Client: The target is a crossover junction endodeoxyribonuclease from unclassified Caudoviricetes, possibly just one domain.

Target sequence: MTIEFTVPYPVRKSAWTKRYGFNAYWAGKKPCVRAADARDLEALVRLCLRQQGIPVRLFEKPVTISFWHNTRMDIDNHAAIEKMTVDAIKGWLLRNDDRRHYREKHSFFHDENYMRVVISDEA

Starting minibinder: MSELSDKEYVKELVRVAKILGGDDEEKLREVRRIAEGRTAREVARAFSELLPRYAEIFEALLQ

In silico complex, binder last:
Amino acid sequence: MTIEFTVPYPVRKSAWTKRYGFNAYWAGKKPCVRAADARDLEALVRLCLRQQGIPVRLFEKPVTISFWHNTRMDIDNHAAIEKMTVDAIKGWLLRNDDRRHYREKHSFFHDENYMRVVISDEA
Amino acid sequence: MSELSDKEYVKELVRVAKILGGDDEEKLREVRRIAEGRTAREVARAFSELLPRYAEIFEALLQ
């Protein structure tokens, strides 16, 4: 089974990278601000799942999750965005994010004005 | 997925609008103003007008 969805960037893409980039996640945020930012991202991801007609259906087999980004950040600086996105799909597409349920992650660049997320158990 | 109360849907819409509006302080003030004393349906429509690029996302909660 393969599921794909997209998450649009805000009006200004710099707001996305300022809020969710690796440096923003690790450097200088209070725990409550970090939690609020994660809740906001969860709300956006789940609303995108609803808008794109993606039913609540947990993968039964271990998954690979692939991400496509269009930001100026180095590819590895998307780790916080990717972590929070995976957290957002728990209970909708993913039972848990441990190694029994989530085996592989891949990150790419693309030229579209959204983040693309592909979840698959078909290796 | 469980249905949320009207107030909970308004909170979800506000969270989404805060991201999609970016760092635009005037839009963020308008997001907060719109959310006061309105139903989720009214808020979704108002956010669709404020951020028309994302109208389909806000209107997803009306279905």
């Amino acid at each position: 089974m393969t599921i794909e969805f997209t998450v649009p960037y805000p009006v200004r893409k710099s707001a996305w990278t300022k809020r969710y980039g690796f440096n923003a996640y690790w450097a200088g945020k209070k725990p409550c601000v970090r939690a609020a930012d994660a809740r906001d991202l969860e709300a956006l991801v789940r609303l995108c799942l609803r808008q794109q007609g993606i039913p609540v259906r947990l993968f039964e087999k271990p998954v690979t999750i692939s991400f496509w980004h269009n930001t100026r950040m180095d590819i590895d600086n998307h780790a916080a965005i990717e972590k929070m996105t995976v957290d957002a799909i728990k209970g909708w597409l993913l039972r848990n994010d441990d190694r029994r349920h989530y085996r592989e992650k891949h990150s790419f660049f693309h030229d579209e004005n959204y983040m693309r997320v592909v979840i698959s158990d078909e290796a | 997925m469980s249905e949320l109360s009207d107030k909970e849907y308004v909170k979800e819409l506000v969270r989404v609008a805060k991201i999609l509006g970016g760092d635009d302080e005037e839009k963020l003030r308008e997001v907060r103003r719109i959310a006061e004393g309105r139903t989720a349906r009214e808020v979704a429509r108002a956010f669709s007008e404020l951020l028309p690029r994302y109208a389909e996302i806000f209107e997803a909660l009306l279905q």

Consultant: Every structure and binding outcome here is computed, not measured.

Client: How does the Leu61Phe mutant rank against the starting sequence?

Consultant: Below it in predicted binding. Leu61, in the binder's fourth helix, rests against target Leu47 and Arg50, whereas phenylalanine only grazes Arg50. Binder Ala60 also loses its backbone hydrogen bond to Arg50, so the rigid ring probably fits poorly.

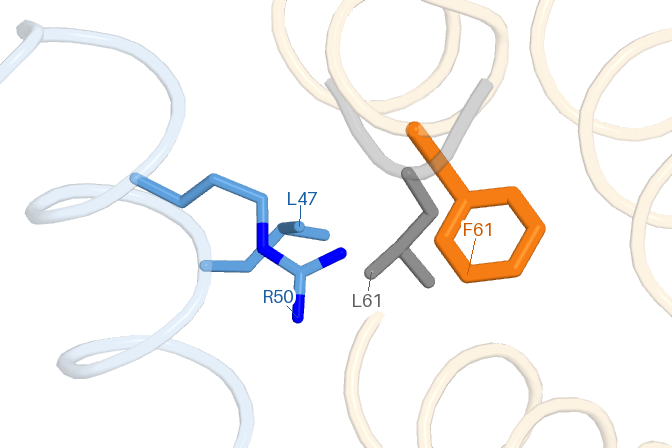
Leu61Phe beside target Leu47 and Arg50, with the old side chain gray, the new one orange and target residues blue. Throughout, dashed lines are the polar contacts of just the one model drawn; a bond that most other predictions lack is treated as absent in the text.

Client: Which binds more strongly, Met1Glu with Arg15Lys or the parent sequence?

Consultant: They look equivalent in the predictions, so the parent stays. Glu1 gives up methionine's contact with target Trp92. Lys15, in the first helix, keeps target Asp40 and Ala43 but leaves the like-charged Arg39. A loss and a relief may cancel.

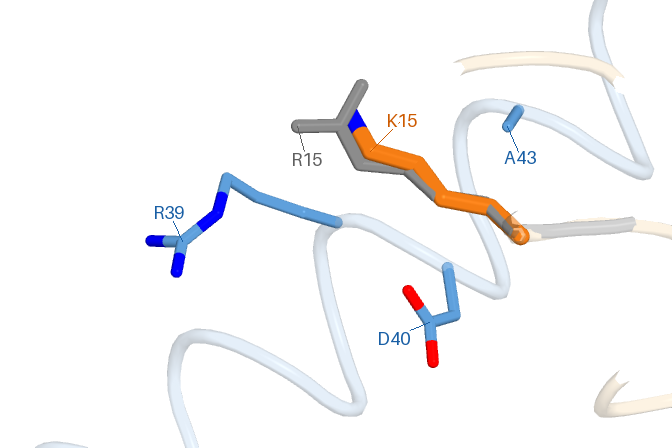
Arg15Lys with target Arg39, Asp40 and Ala43.

Client: Does Ile19Val bind more tightly or more loosely?

Consultant: More tightly, by prediction, and it becomes the parent sequence. Both side chains nestle from the first helix against target Trp16, Asp40 and Leu44. The contacts don't explain the gain, though valine, one carbon smaller, may fit more comfortably.

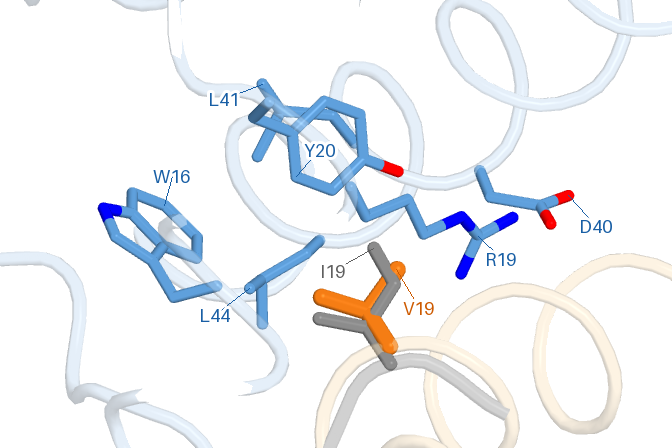
Ile19Val among target Trp16, Tyr20, Asp40 and Leu44.

Client: How does Val19Gly with Leu20Val fare?

Consultant: Far worse in the modelling, with no reliable bound arrangement. Glycine removes the side chain facing target Trp16 and Leu44 and tends to destabilize helices. Valine shortens binder Leu20, which touches Leu44 and hydrogen-bonds backbone to backbone with target Val11. Either replacement could be responsible.

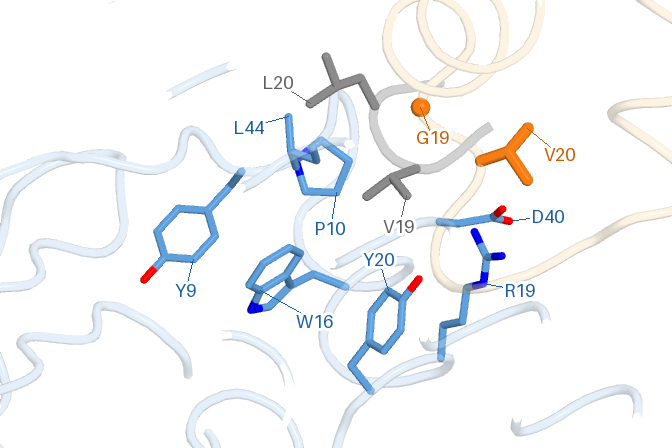
Val19Gly and Leu20Val laid onto the parent's pose, near target Pro10, Trp16 and Leu44.

Client: Is Glu12Phe with Glu56Ile a tighter or looser binder?

Consultant: Much looser, as predicted, so we discard it. Glu12, in the first helix, only brushes target Ala43, while phenylalanine lies against Ala43, Arg46 and Leu47. In the fourth helix, Ile56 touches target Gln51 as glutamate does. These contacts leave the drop unexplained.

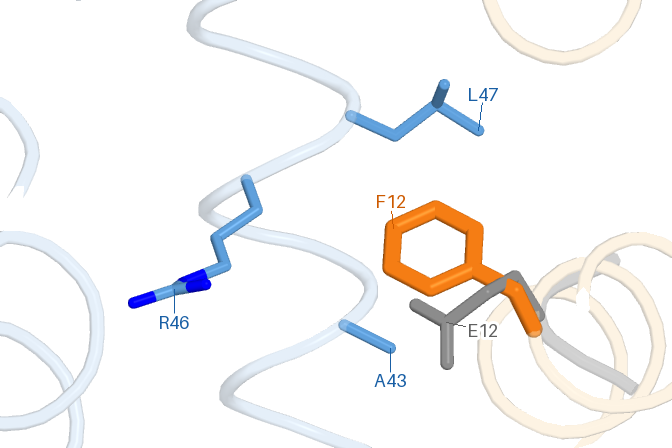
Glu12Phe with target Ala43, Arg46 and Leu47.

Client: Where does Ser2Pro with Val16Ala rank?

Consultant: Above the parent in predicted binding, and both replacements carry forward. Binder position 2, in a loop, has no lasting target contact either way. Val16 meets target Ala43, Leu44 and Leu47, but alanine meets only Leu44. Meanwhile binder Tyr9 gains a hydrogen bond to target Arg50, and Glu12 settles against Ala43. A smaller residue may let the first helix seat better, although proline's share cannot be separated.

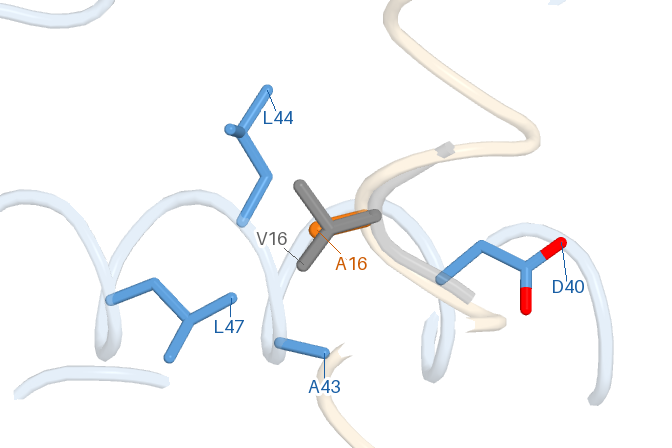
Val16Ala with target Ala43, Leu44 and Leu47.

Client: Which is stronger, Lys27Leu with Arg53Gln or the parent sequence?

Consultant: Neither, computationally, so we keep the parent. Binder position 27, in the second helix, stays clear of the target, and loop position 53 only skims target Val11 with either residue. Both seem peripheral.

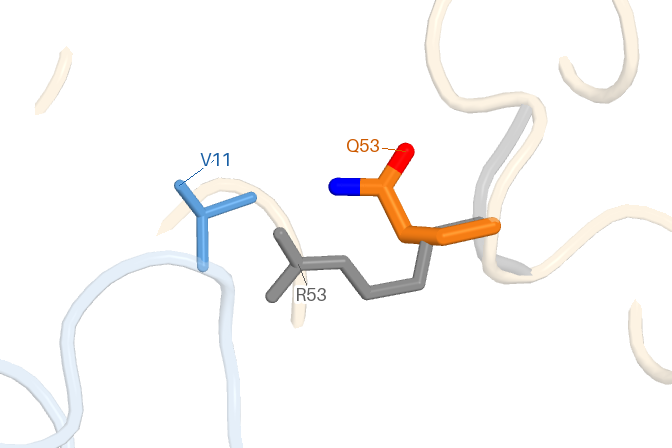
Arg53Gln near target Val11.

Client: Does Ala16Asn tighten or loosen binding?

Consultant: It is predicted to loosen it greatly, leaving no trustworthy docked structure. Alanine sits against target Leu44. A larger, polar amide would probably be crowded there and short of hydrogen-bond partners.

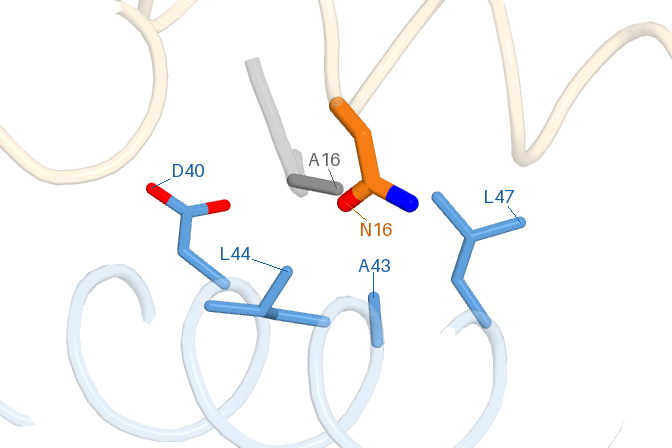
Ala16Asn with target Asp40, Ala43, Leu44 and Leu47.

Client: How does Glu12Met with Lys18Arg fare?

Consultant: About equally in the predictions, and the parent stands. Met12 trades glutamate's Ala43 contact and its salt bridge to target Arg46 for a nonpolar contact with Leu47. Arg18, in the first helix, preserves lysine's salt bridge to target Asp40.

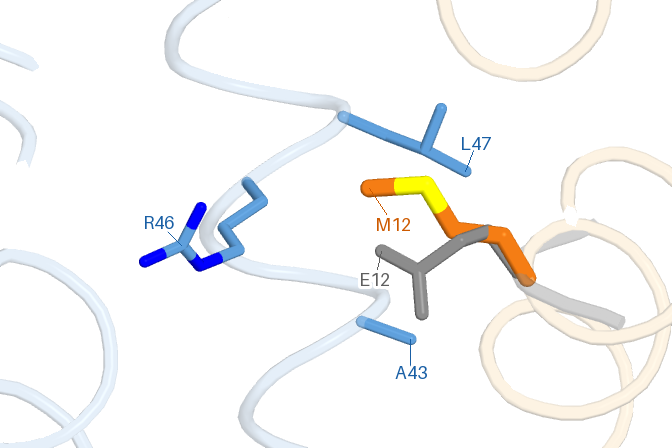
Glu12Met with target Ala43, Arg46 and Leu47.

Client: Is Tyr9Ser with Glu12Phe tighter or looser?

Consultant: Neither; computed affinity roughly matches the parent, which we retain. Ser9 loses tyrosine's hold on target Arg50, while Phe12 exchanges the salt bridge for a ring against Ala43, Arg46 and Leu47. Phenylalanine is therefore tolerated here, suggesting the earlier drop involves Glu56Ile or that different parent.

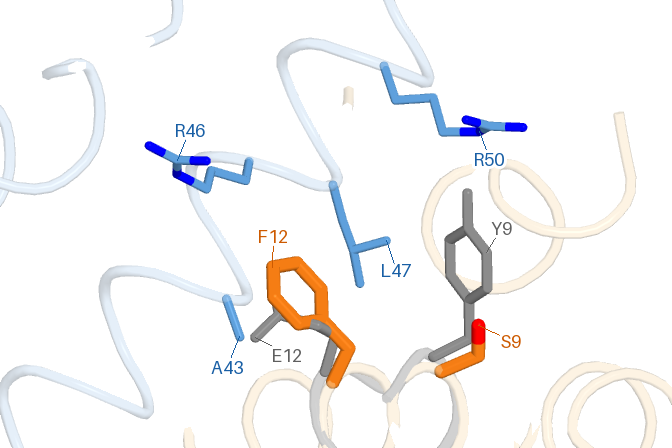
Glu12Phe and Tyr9Ser with target Ala43, Arg46, Leu47 and Arg50.

Client: How does Glu12Tyr with Leu61Ile rank?

Consultant: Level in predicted binding, so neither is adopted. Tyr12 leans on target Ala43 and Arg46 without the salt bridge, which again looks dispensable. Leu61 only grazes target Arg50 in this parent, and isoleucine is similarly marginal against Leu47 and Arg50.

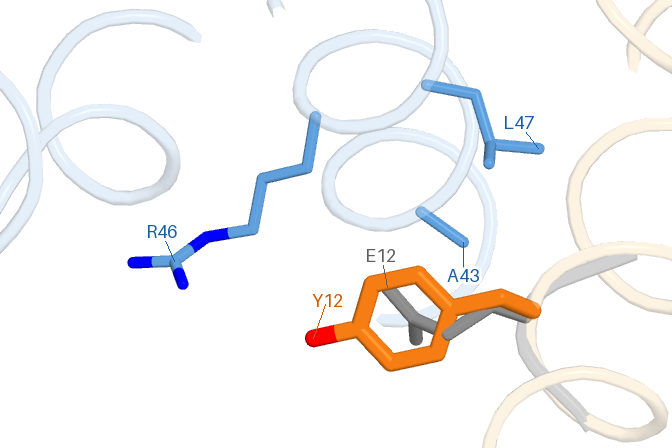
Glu12Tyr with target Ala43, Arg46 and Leu47.

Client: Which binds more strongly, Arg15Ser with Asp23Phe or the parent sequence?

Consultant: The models make them equivalent, and the parent remains. Ser15 leaves target Arg39 and Ala43 but hydrogen-bonds to Asp40. Binder loop residue 23 switches from target Ala15 to Arg19 and Tyr20. Removing the like-charge pairing again brings no net gain, at least in combination.

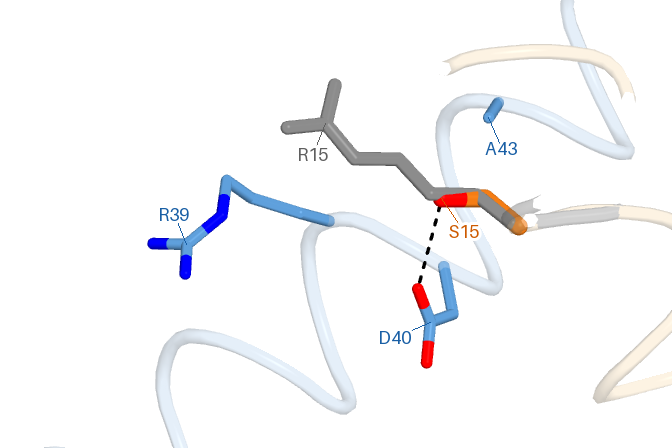
Arg15Ser with target Arg39, Asp40 and Ala43.

Client: Does Lys18Met bind more tightly or more loosely?

Consultant: It is expected to bind about as well, so lysine stays. Methionine loses the salt bridge to target Asp40 but keeps the backbone hydrogen bond to target Arg19. The charge pair apparently adds little.

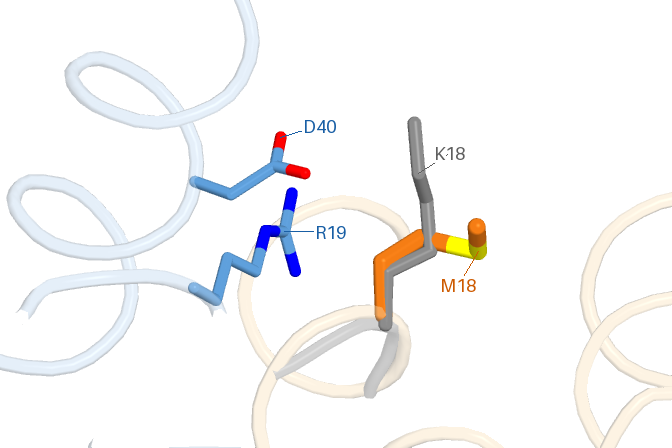
Lys18Met with target Arg19 and Asp40.

Client: How does Met1Phe with Val19Arg fare?

Consultant: Far worse by prediction, with no dependable placement on the target. The parent's Met1 touches target Trp92, and Val19 is tucked among target Trp16, Tyr20, Asp40 and Leu44. Forcing a long, charged arginine into that largely hydrophobic space is the likelier cause, but Met1Phe is not excluded.

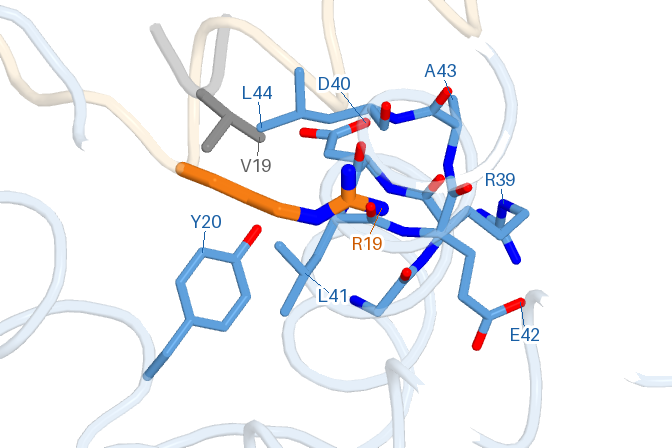
Val19Arg laid onto the parent's pose, near target Tyr20, Asp40, Leu41 and Leu44.

Client: Is Glu56Gly tighter or looser?

Consultant: Neither, in the predictions, and we keep glutamate. Glycine nearly abandons target Gln51, and binder Tyr9 shifts from Arg50 to Leu47, while binder Ile57 gains target Leu44 and Cys48. Those nonpolar contacts may compensate.

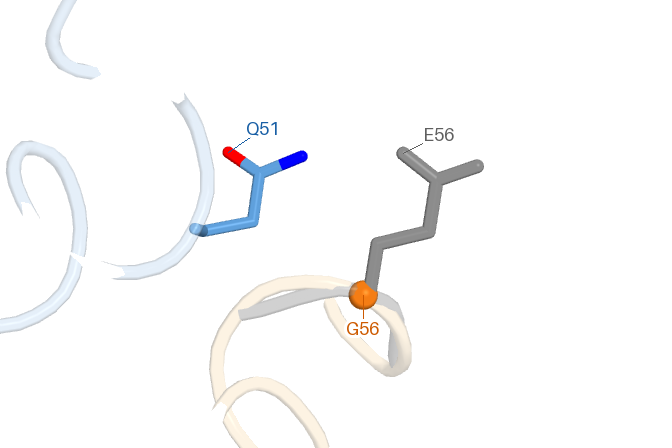
Glu56Gly near target Gln51.

Client: Where does Lys18Arg alone rank?

Consultant: Level with the parent in modelled binding, so it isn't kept. Arginine retains the backbone hydrogen bond to target Arg19 and the salt bridge to Asp40, and also lies against Asp40, without evident benefit.

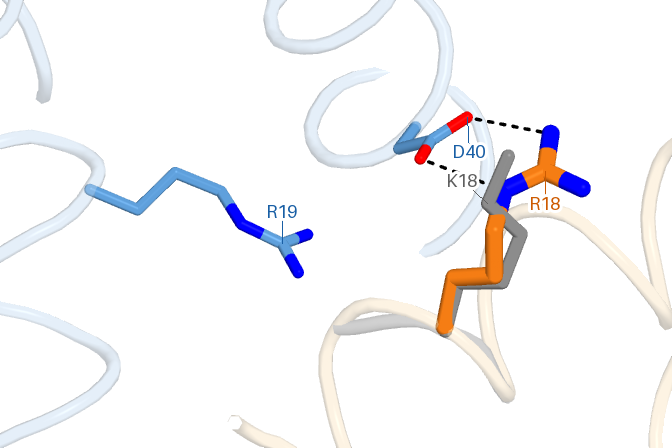
Lys18Arg with target Arg19 and Asp40.

Client: Which design is best overall?

Consultant: The one carrying Ser2Pro, Val16Ala and Ile19Val. It is predicted to bind better than the start, with a confidently modelled interface.

Final sequence: MPELSDKEYVKELVRAAKVLGGDDEEKLREVRRIAEGRTAREVARAFSELLPRYAEIFEALLQ

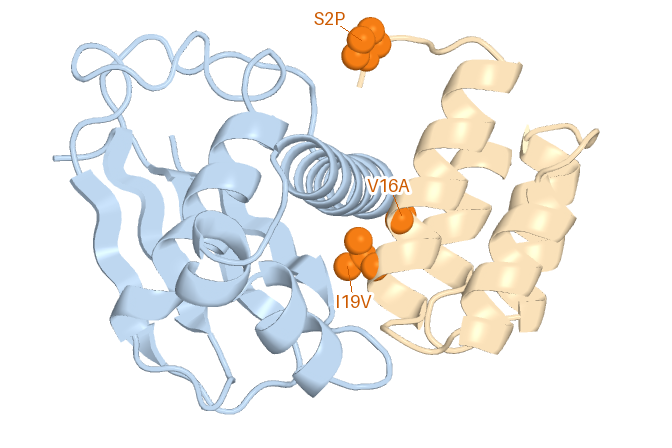
The final complex, with the target pale blue, the binder pale orange and side chains that differ from the start as orange spheres.

Client: What does this target want from a binder?

Consultant: The predictions favor compact, nonpolar side chains on the first helix, facing target Trp16, Tyr20 and Leu44. That means valine at binder position 19 and alanine at 16, the latter supported only together with Pro2.

Binder Leu20 and Tyr54 hydrogen-bond to the backbone of the target loop around Val11, and Ile57 covers target Pro8 and Leu47. Keeping them seems prudent, though none is replaced on its own. Positions 12, 15 and 18 accept varied side chains, and the salt bridges to target Arg46 and Asp40 appear optional.

The predictions disfavor asparagine at 16 and, in the starting sequence, phenylalanine at 61. They also caution against glycine or arginine at 19, valine at 20 and isoleucine at 56, though each of those appears only in a double mutant.